Nanobody variants against a DUF4352 domain-containing protein

The binder covers a patch of strands and loops on a DUF4352 domain-containing protein from Lysinibacillus capsici. The patch combines exposed backbone, a few hydrophobic side chains and several charged ones. All structures here are computer models, and every outcome is a prediction drawn from them rather than a measurement.

Target sequence: MESFEFNKTIVKERVSTKANEGNKFLILNFNVINNGTEADELMKQRDGASLKAVYNDKYDYEVSVTLMDGDLHHENVRPLSTVKGFVAIEMPDKVVEASENISIFMEKEEDKVQINIR

Starting nanobody, 125 residues: QVQLVESGGGLVQAGGSLRLSCAASGRTSSITTMGWFRQAPGKEREFVAAIRWAEGRTYYADSVKGRFTISRDNAKNTVYLQMNSLKPEDTAVYYCAASLSISFPVILPKRYDYWGQGTQVTVSS

Folding the sequences together gives this model.
């Protein structure tokens, strides 16, 4: 994960979308590297990688499909290539503005990664 | 298997408003996204706005955000485009489009499976 931000709006290629009333997006930016010989879909839930945010060690928030350019939900990473993209998680404003922790959990096969963003 | 019929176009003075409608009929249960594109004479068709059918998330081109509002009526299988603060550069044929695809960038016309006939919007200065 290269960076993160909270924003009401996502803007890509002169198109914008907003989170629902009372919510913001948690935007997670990645460089995705495919060192293999076949195309790979990063966010294909059935075959591999899963990602969620957990607020206060208790409340799970799932990835949102945004239909914006660069959303990793619909990107394939060509063999021997790198793609920059993002994942968005919609969260209530109260969660964004609170002081309790937020952690990102990513799993693929046996690999597990936890990132504490707050 | 899906038919789209636009209505509501016309002639309006700059600063005015119009409301476009697009009624979908046929096998509409598979529609995931509906949107509006426009094409001015001598220009390529460009994205205007879209709405996800199930969750209602909306998308706007920068050129229209804050002035145009897309909405839907699920019971009538109809999408609307409320166009406020119209400018002469909004003059175009407006096309309704529908997609059956679950995930795709909304800006891409080739990802839309069905198109309406278009309705003319003319904004005079």

Numbering runs sequentially along each chain, not by an antibody scheme. Target residues are labelled as such, and all others are the binder's. Each variant makes one replacement in the parent, the best design so far.

At the start, framework residues Y60 and D62 pair backbone to backbone with target S16 and R14, and F47 rests on target V15. CDR2 reaches target T17, L67 and E90, among others, while CDR3 meets target V15, L67 and H74.

The F104H variant is set against the parent, and its predicted binding is weaker. At this CDR3 position, phenylalanine and histidine both only graze target L67 and H74. Nearby, Y59 loses its packing on target L67. That may contribute, but the contacts at 104 itself explain little. The starting design remains the parent.

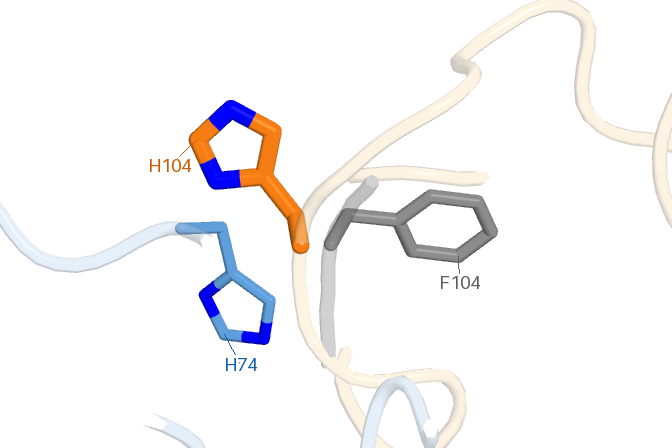
F104H beside target H74, with the old side chain gray, the new one orange and target residues blue. In every panel, a dashed line is a polar contact in that particular model; the text goes by what most predictions agree on, which may be fewer bonds.

Next to be assessed is Y59G, whose modelled binding is far weaker than the parent's. The CDR2 tyrosine lies against target T17, T66, L67 and M68 and hydrogen bonds to the backbone of target T66. Glycine offers neither ring nor hydroxyl, and the model cannot place the variant reliably, which suggests that this side chain anchors the interface. Y59 stays.

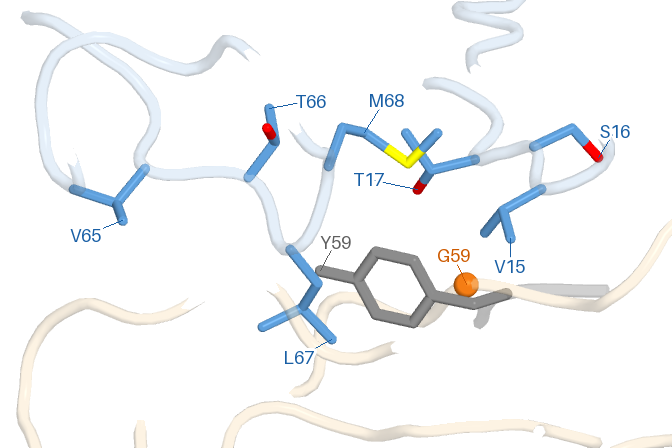
Y59G with target V15 to T17 and V65 to M68.

R52N versus the parent: stronger predicted binding. The CDR2 arginine packs against target L67, whereas the shorter asparagine hardly reaches it. T33 now packs on that leucine, and Y59 lets go of target T66, moving its hydrogen bond to the backbone of target L67. Removing a long, charged side chain plausibly lets its neighbours settle around the leucine. R52N becomes the parent.

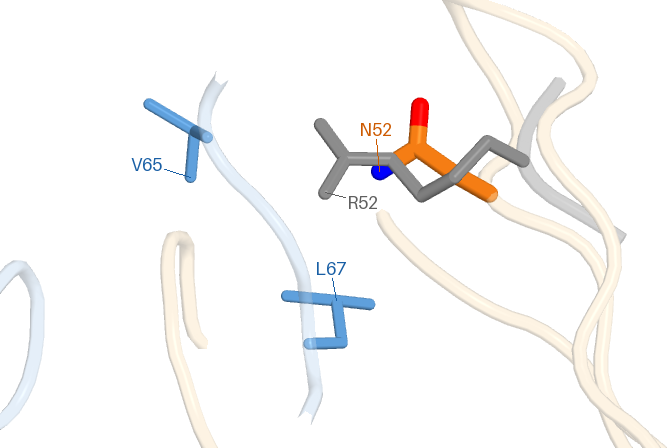
R52N with target V65 and L67.

For I102P, the model reports essentially unaltered binding. Isoleucine and proline both just brush target L67, so this CDR3 position seems to have little contact to lose. The parent is unchanged.

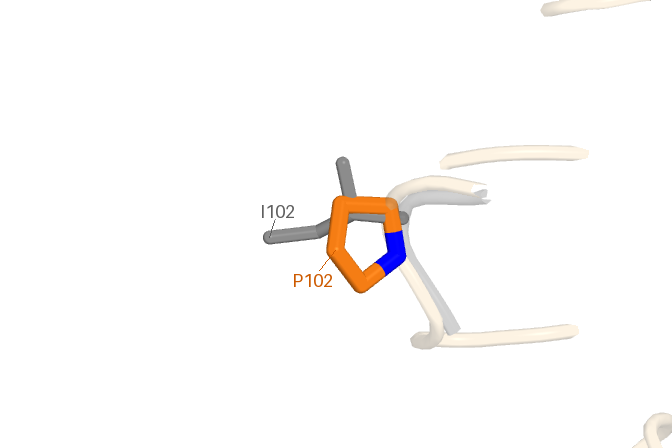
I102P, with no target residue close enough to draw.

In a word, the prediction for T58K is neutral. This CDR2 residue hydrogen bonds to target T17 through its backbone, which lysine does as well as threonine. Elsewhere F104 gains packing on target H74, while T33 leaves target L67 and both S103 and P105 lose contact with target H74, all at no evident net cost. T58 is retained.

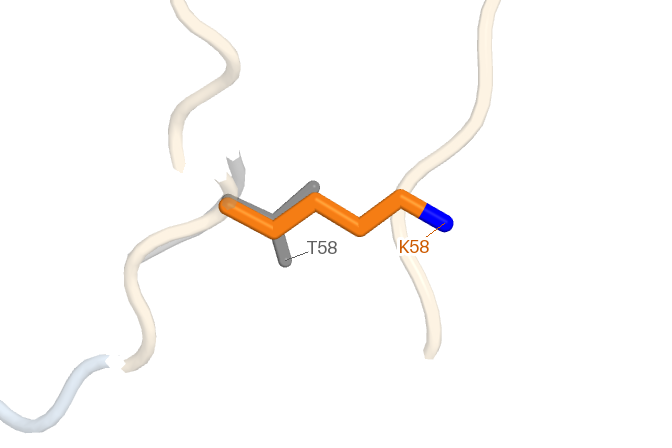
T58K, with no target residue near enough to show.

Variant V106W has a far lower predicted affinity than the parent. In CDR3, valine packs on target L67 and pairs with it backbone to backbone. Tryptophan touches both target V15 and L67 and still hydrogen bonds to the leucine's backbone, but the original pairing is gone. The bulky ring probably pushes the loop out of position. The other contact shifts match those of the neutral T58K, so they are an unlikely cause. V106 stays.

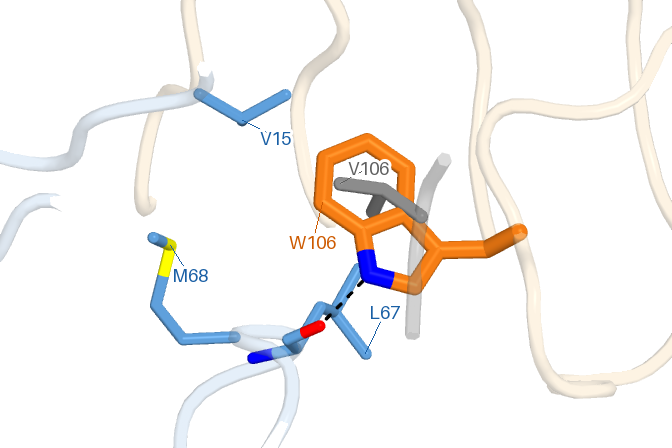
V106W with target V15, L67 and M68.

Set against the parent, F104I is predicted to bind more weakly. In this parent F104 packs on target L67, but isoleucine keeps no stable contact. R111 moves onto the leucine as T33 leaves it, and S103 loses its hydrogen bond to target H74. Taken with F104H, this suggests that a large nonpolar ring suits the position, and F104 is kept.

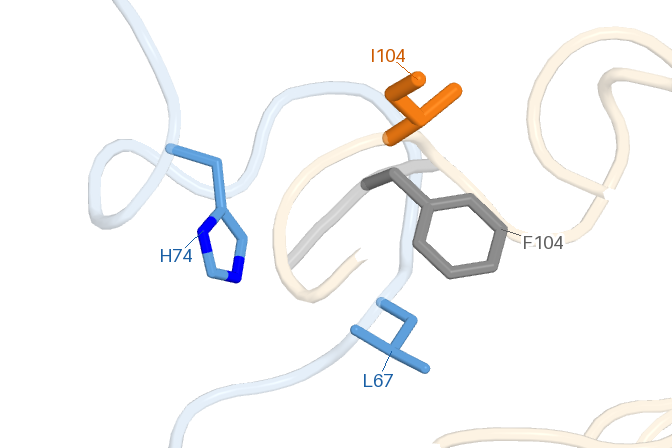
F104I with target L67 and H74.

The variant assessed next is R57N, and its computed binding falls below the parent's. The CDR2 arginine lies on target F25 and forms a salt bridge with target E90. Asparagine, short and uncharged, holds neither. F104 gains target D69 and H74 while the T33, S103 and P105 contacts slip, but the lost arginine contacts are the likelier cause. R57 stays.

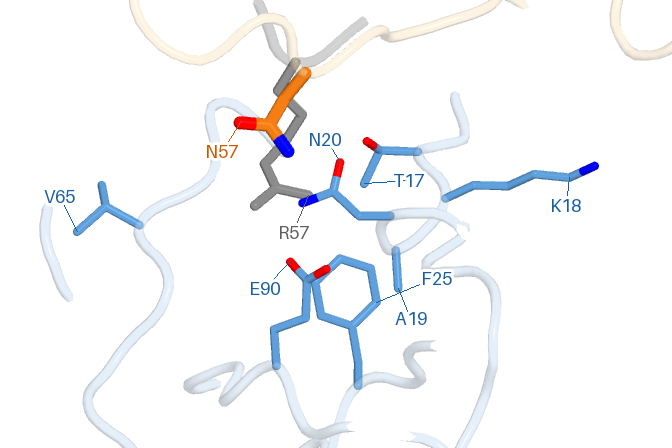
R57N with nearby target residues, including T17, F25 and E90.

I102V versus the parent: equivalent in the model. Valine skims target L67 just as isoleucine does, again pointing to a tolerant position. The replacement is not carried forward.

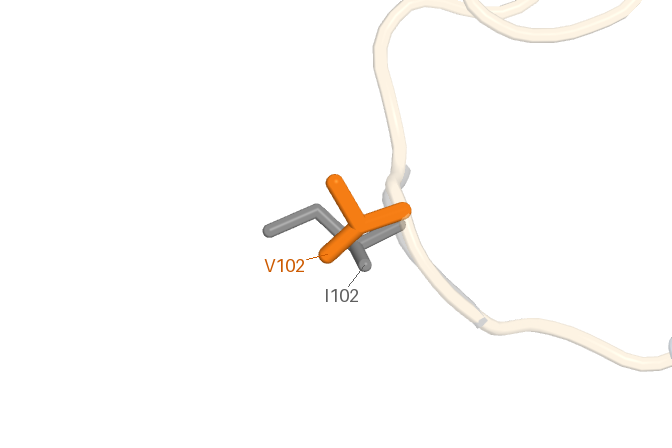
I102V, with no target residue within drawing range.

For Y59K, the model reports greatly impaired binding. The parent's tyrosine packs on target T17, L67 and M68 and hydrogen bonds to the backbone of target L67. With lysine, no dependable binding arrangement emerges. A flexible, charged chain is presumably a poor substitute for a flat ring on this partly hydrophobic surface. The parent stands.

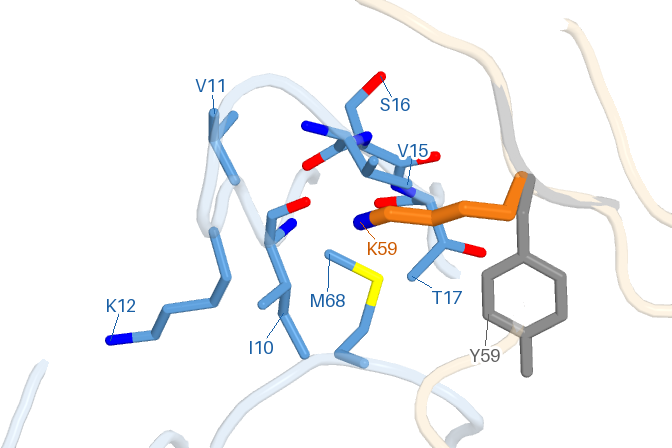
Y59K laid onto the earlier design's pose, with target residues including V15, T17 and M68.

Summed up in a word, the prediction for I107R is better. The CDR3 isoleucine touches only target V15. Arginine keeps that contact, adds packing on target E13 and D69, and forms a salt bridge with the aspartate. Its hydrocarbon stem can cover the valine while its positive tip reaches the acidic surroundings, which likely accounts for the gain. The parent is now R52N/I107R.

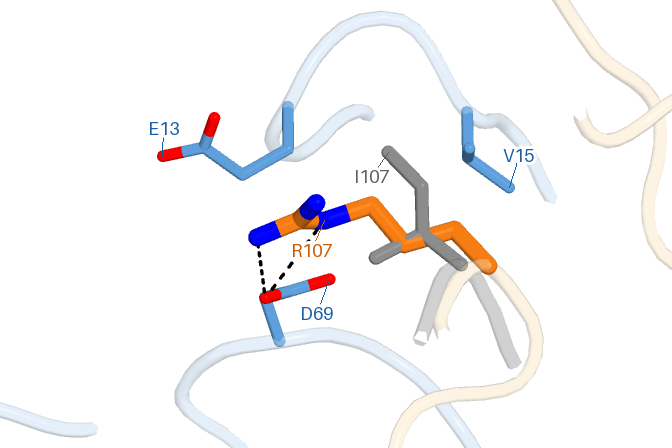
I107R with target E13, V15 and D69.

Variant R57P shows a far lower modelled affinity than the parent. Proline cannot reproduce the arginine's packing on target F25 or its salt bridge with target E90, and the variant's placement is uncertain. The drop exceeds that for asparagine, perhaps because proline also constrains the backbone beside T58. R57 is kept.

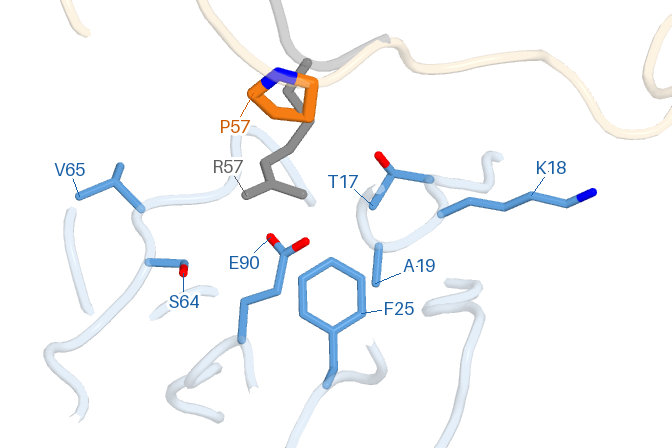
R57P laid onto the earlier design's pose, with target residues including T17, F25 and E90.

When Y59L is set against the parent, its predicted binding is far inferior. Leucine still packs on target L67 and M68 and adds target V15 and S16, but loses target T17 and the tyrosine's hydrogen bond. R57 also leaves target F25, V106 loses its backbone pairing with target L67, and R107 trades packing on target E13 for a salt bridge to it. Hydrophobicity alone appears insufficient, with the ring and hydroxyl probably helping to seat both loops. Y59 stays.

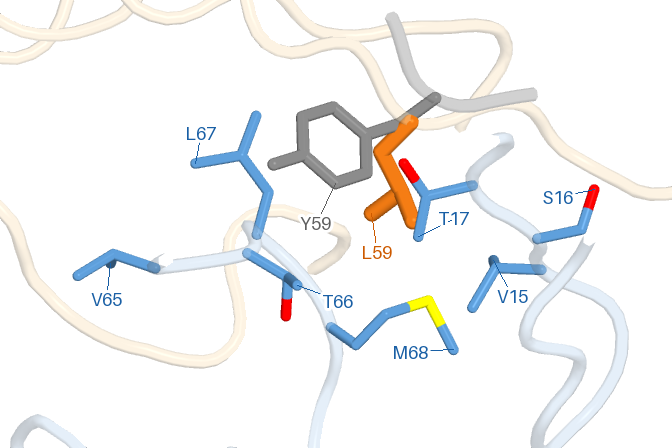
Y59L with target V15 to T17 and V65 to M68.

It is S103N that is assessed here, and its expected binding is on par with the parent's. The CDR3 serine hydrogen bonds to target H74, while asparagine packs against it instead. The two contacts seem interchangeable, and S103 is retained.

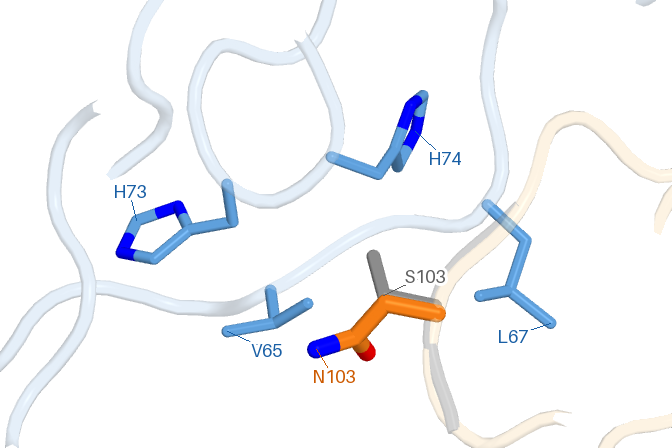
S103N with target V65, L67, H73 and H74.

R107V versus the parent: weaker predicted binding. Valine touches only target V15, as the original isoleucine did, giving up target E13 and the salt bridge with target D69. F104 picks up packing on that aspartate, apparently without compensating. This supports the inference that reach and positive charge matter here, and R107 stays.

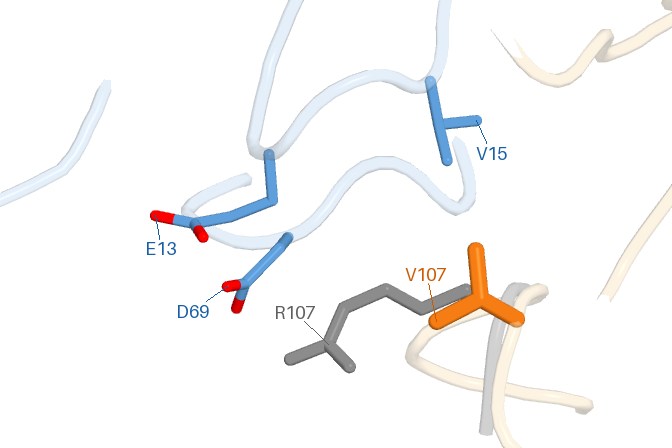
R107V with target E13, V15 and D69.

For K110E, the model reports much the same binding. Neither lysine nor glutamate makes a lasting target contact from this CDR3 position, which probably explains why reversing the charge matters so little. The parent is unchanged.

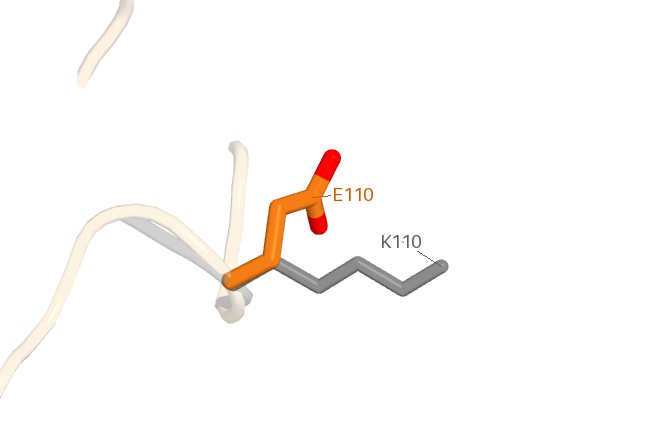
K110E, with no target residue close enough to draw.

The best design overall is R52N/I107R. It is predicted to bind far better than the starting nanobody, and its interface is modelled with confidence.

Final sequence: QVQLVESGGGLVQAGGSLRLSCAASGRTSSITTMGWFRQAPGKEREFVAAINWAEGRTYYADSVKGRFTISRDNAKNTVYLQMNSLKPEDTAVYYCAASLSISFPVRLPKRYDYWGQGTQVTVSS

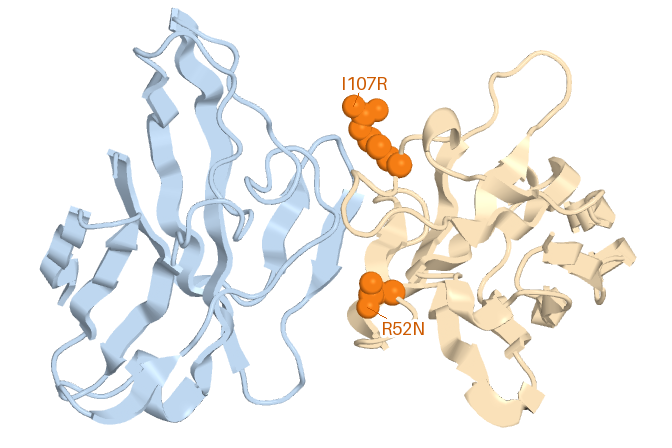
The whole final complex, with the target pale blue, the binder pale orange and the side chains that differ from the start as orange spheres.

For this target, the predictions favor a binder that hydrogen bonds along the backbone of target R14 to T17 through T58, Y60 and D62, with F47 covering target V15. They favor tyrosine at 59, spanning target T17, L67 and M68, and a compact valine at 106 paired with target L67. Arginine is preferred at 57, against target F25 and E90, and at 107, across target V15 to D69. Around target L67, asparagine does better than arginine at 52, and phenylalanine better than histidine or isoleucine at 104. Positions 58, 102, 103 and 110 tolerate the replacements tried, without gain. The changes to avoid, by these predictions, are removing the tyrosine at 59, crowding 106 with a large ring, and exchanging the arginines at 57 or 107 for short, uncharged residues, especially proline at 57.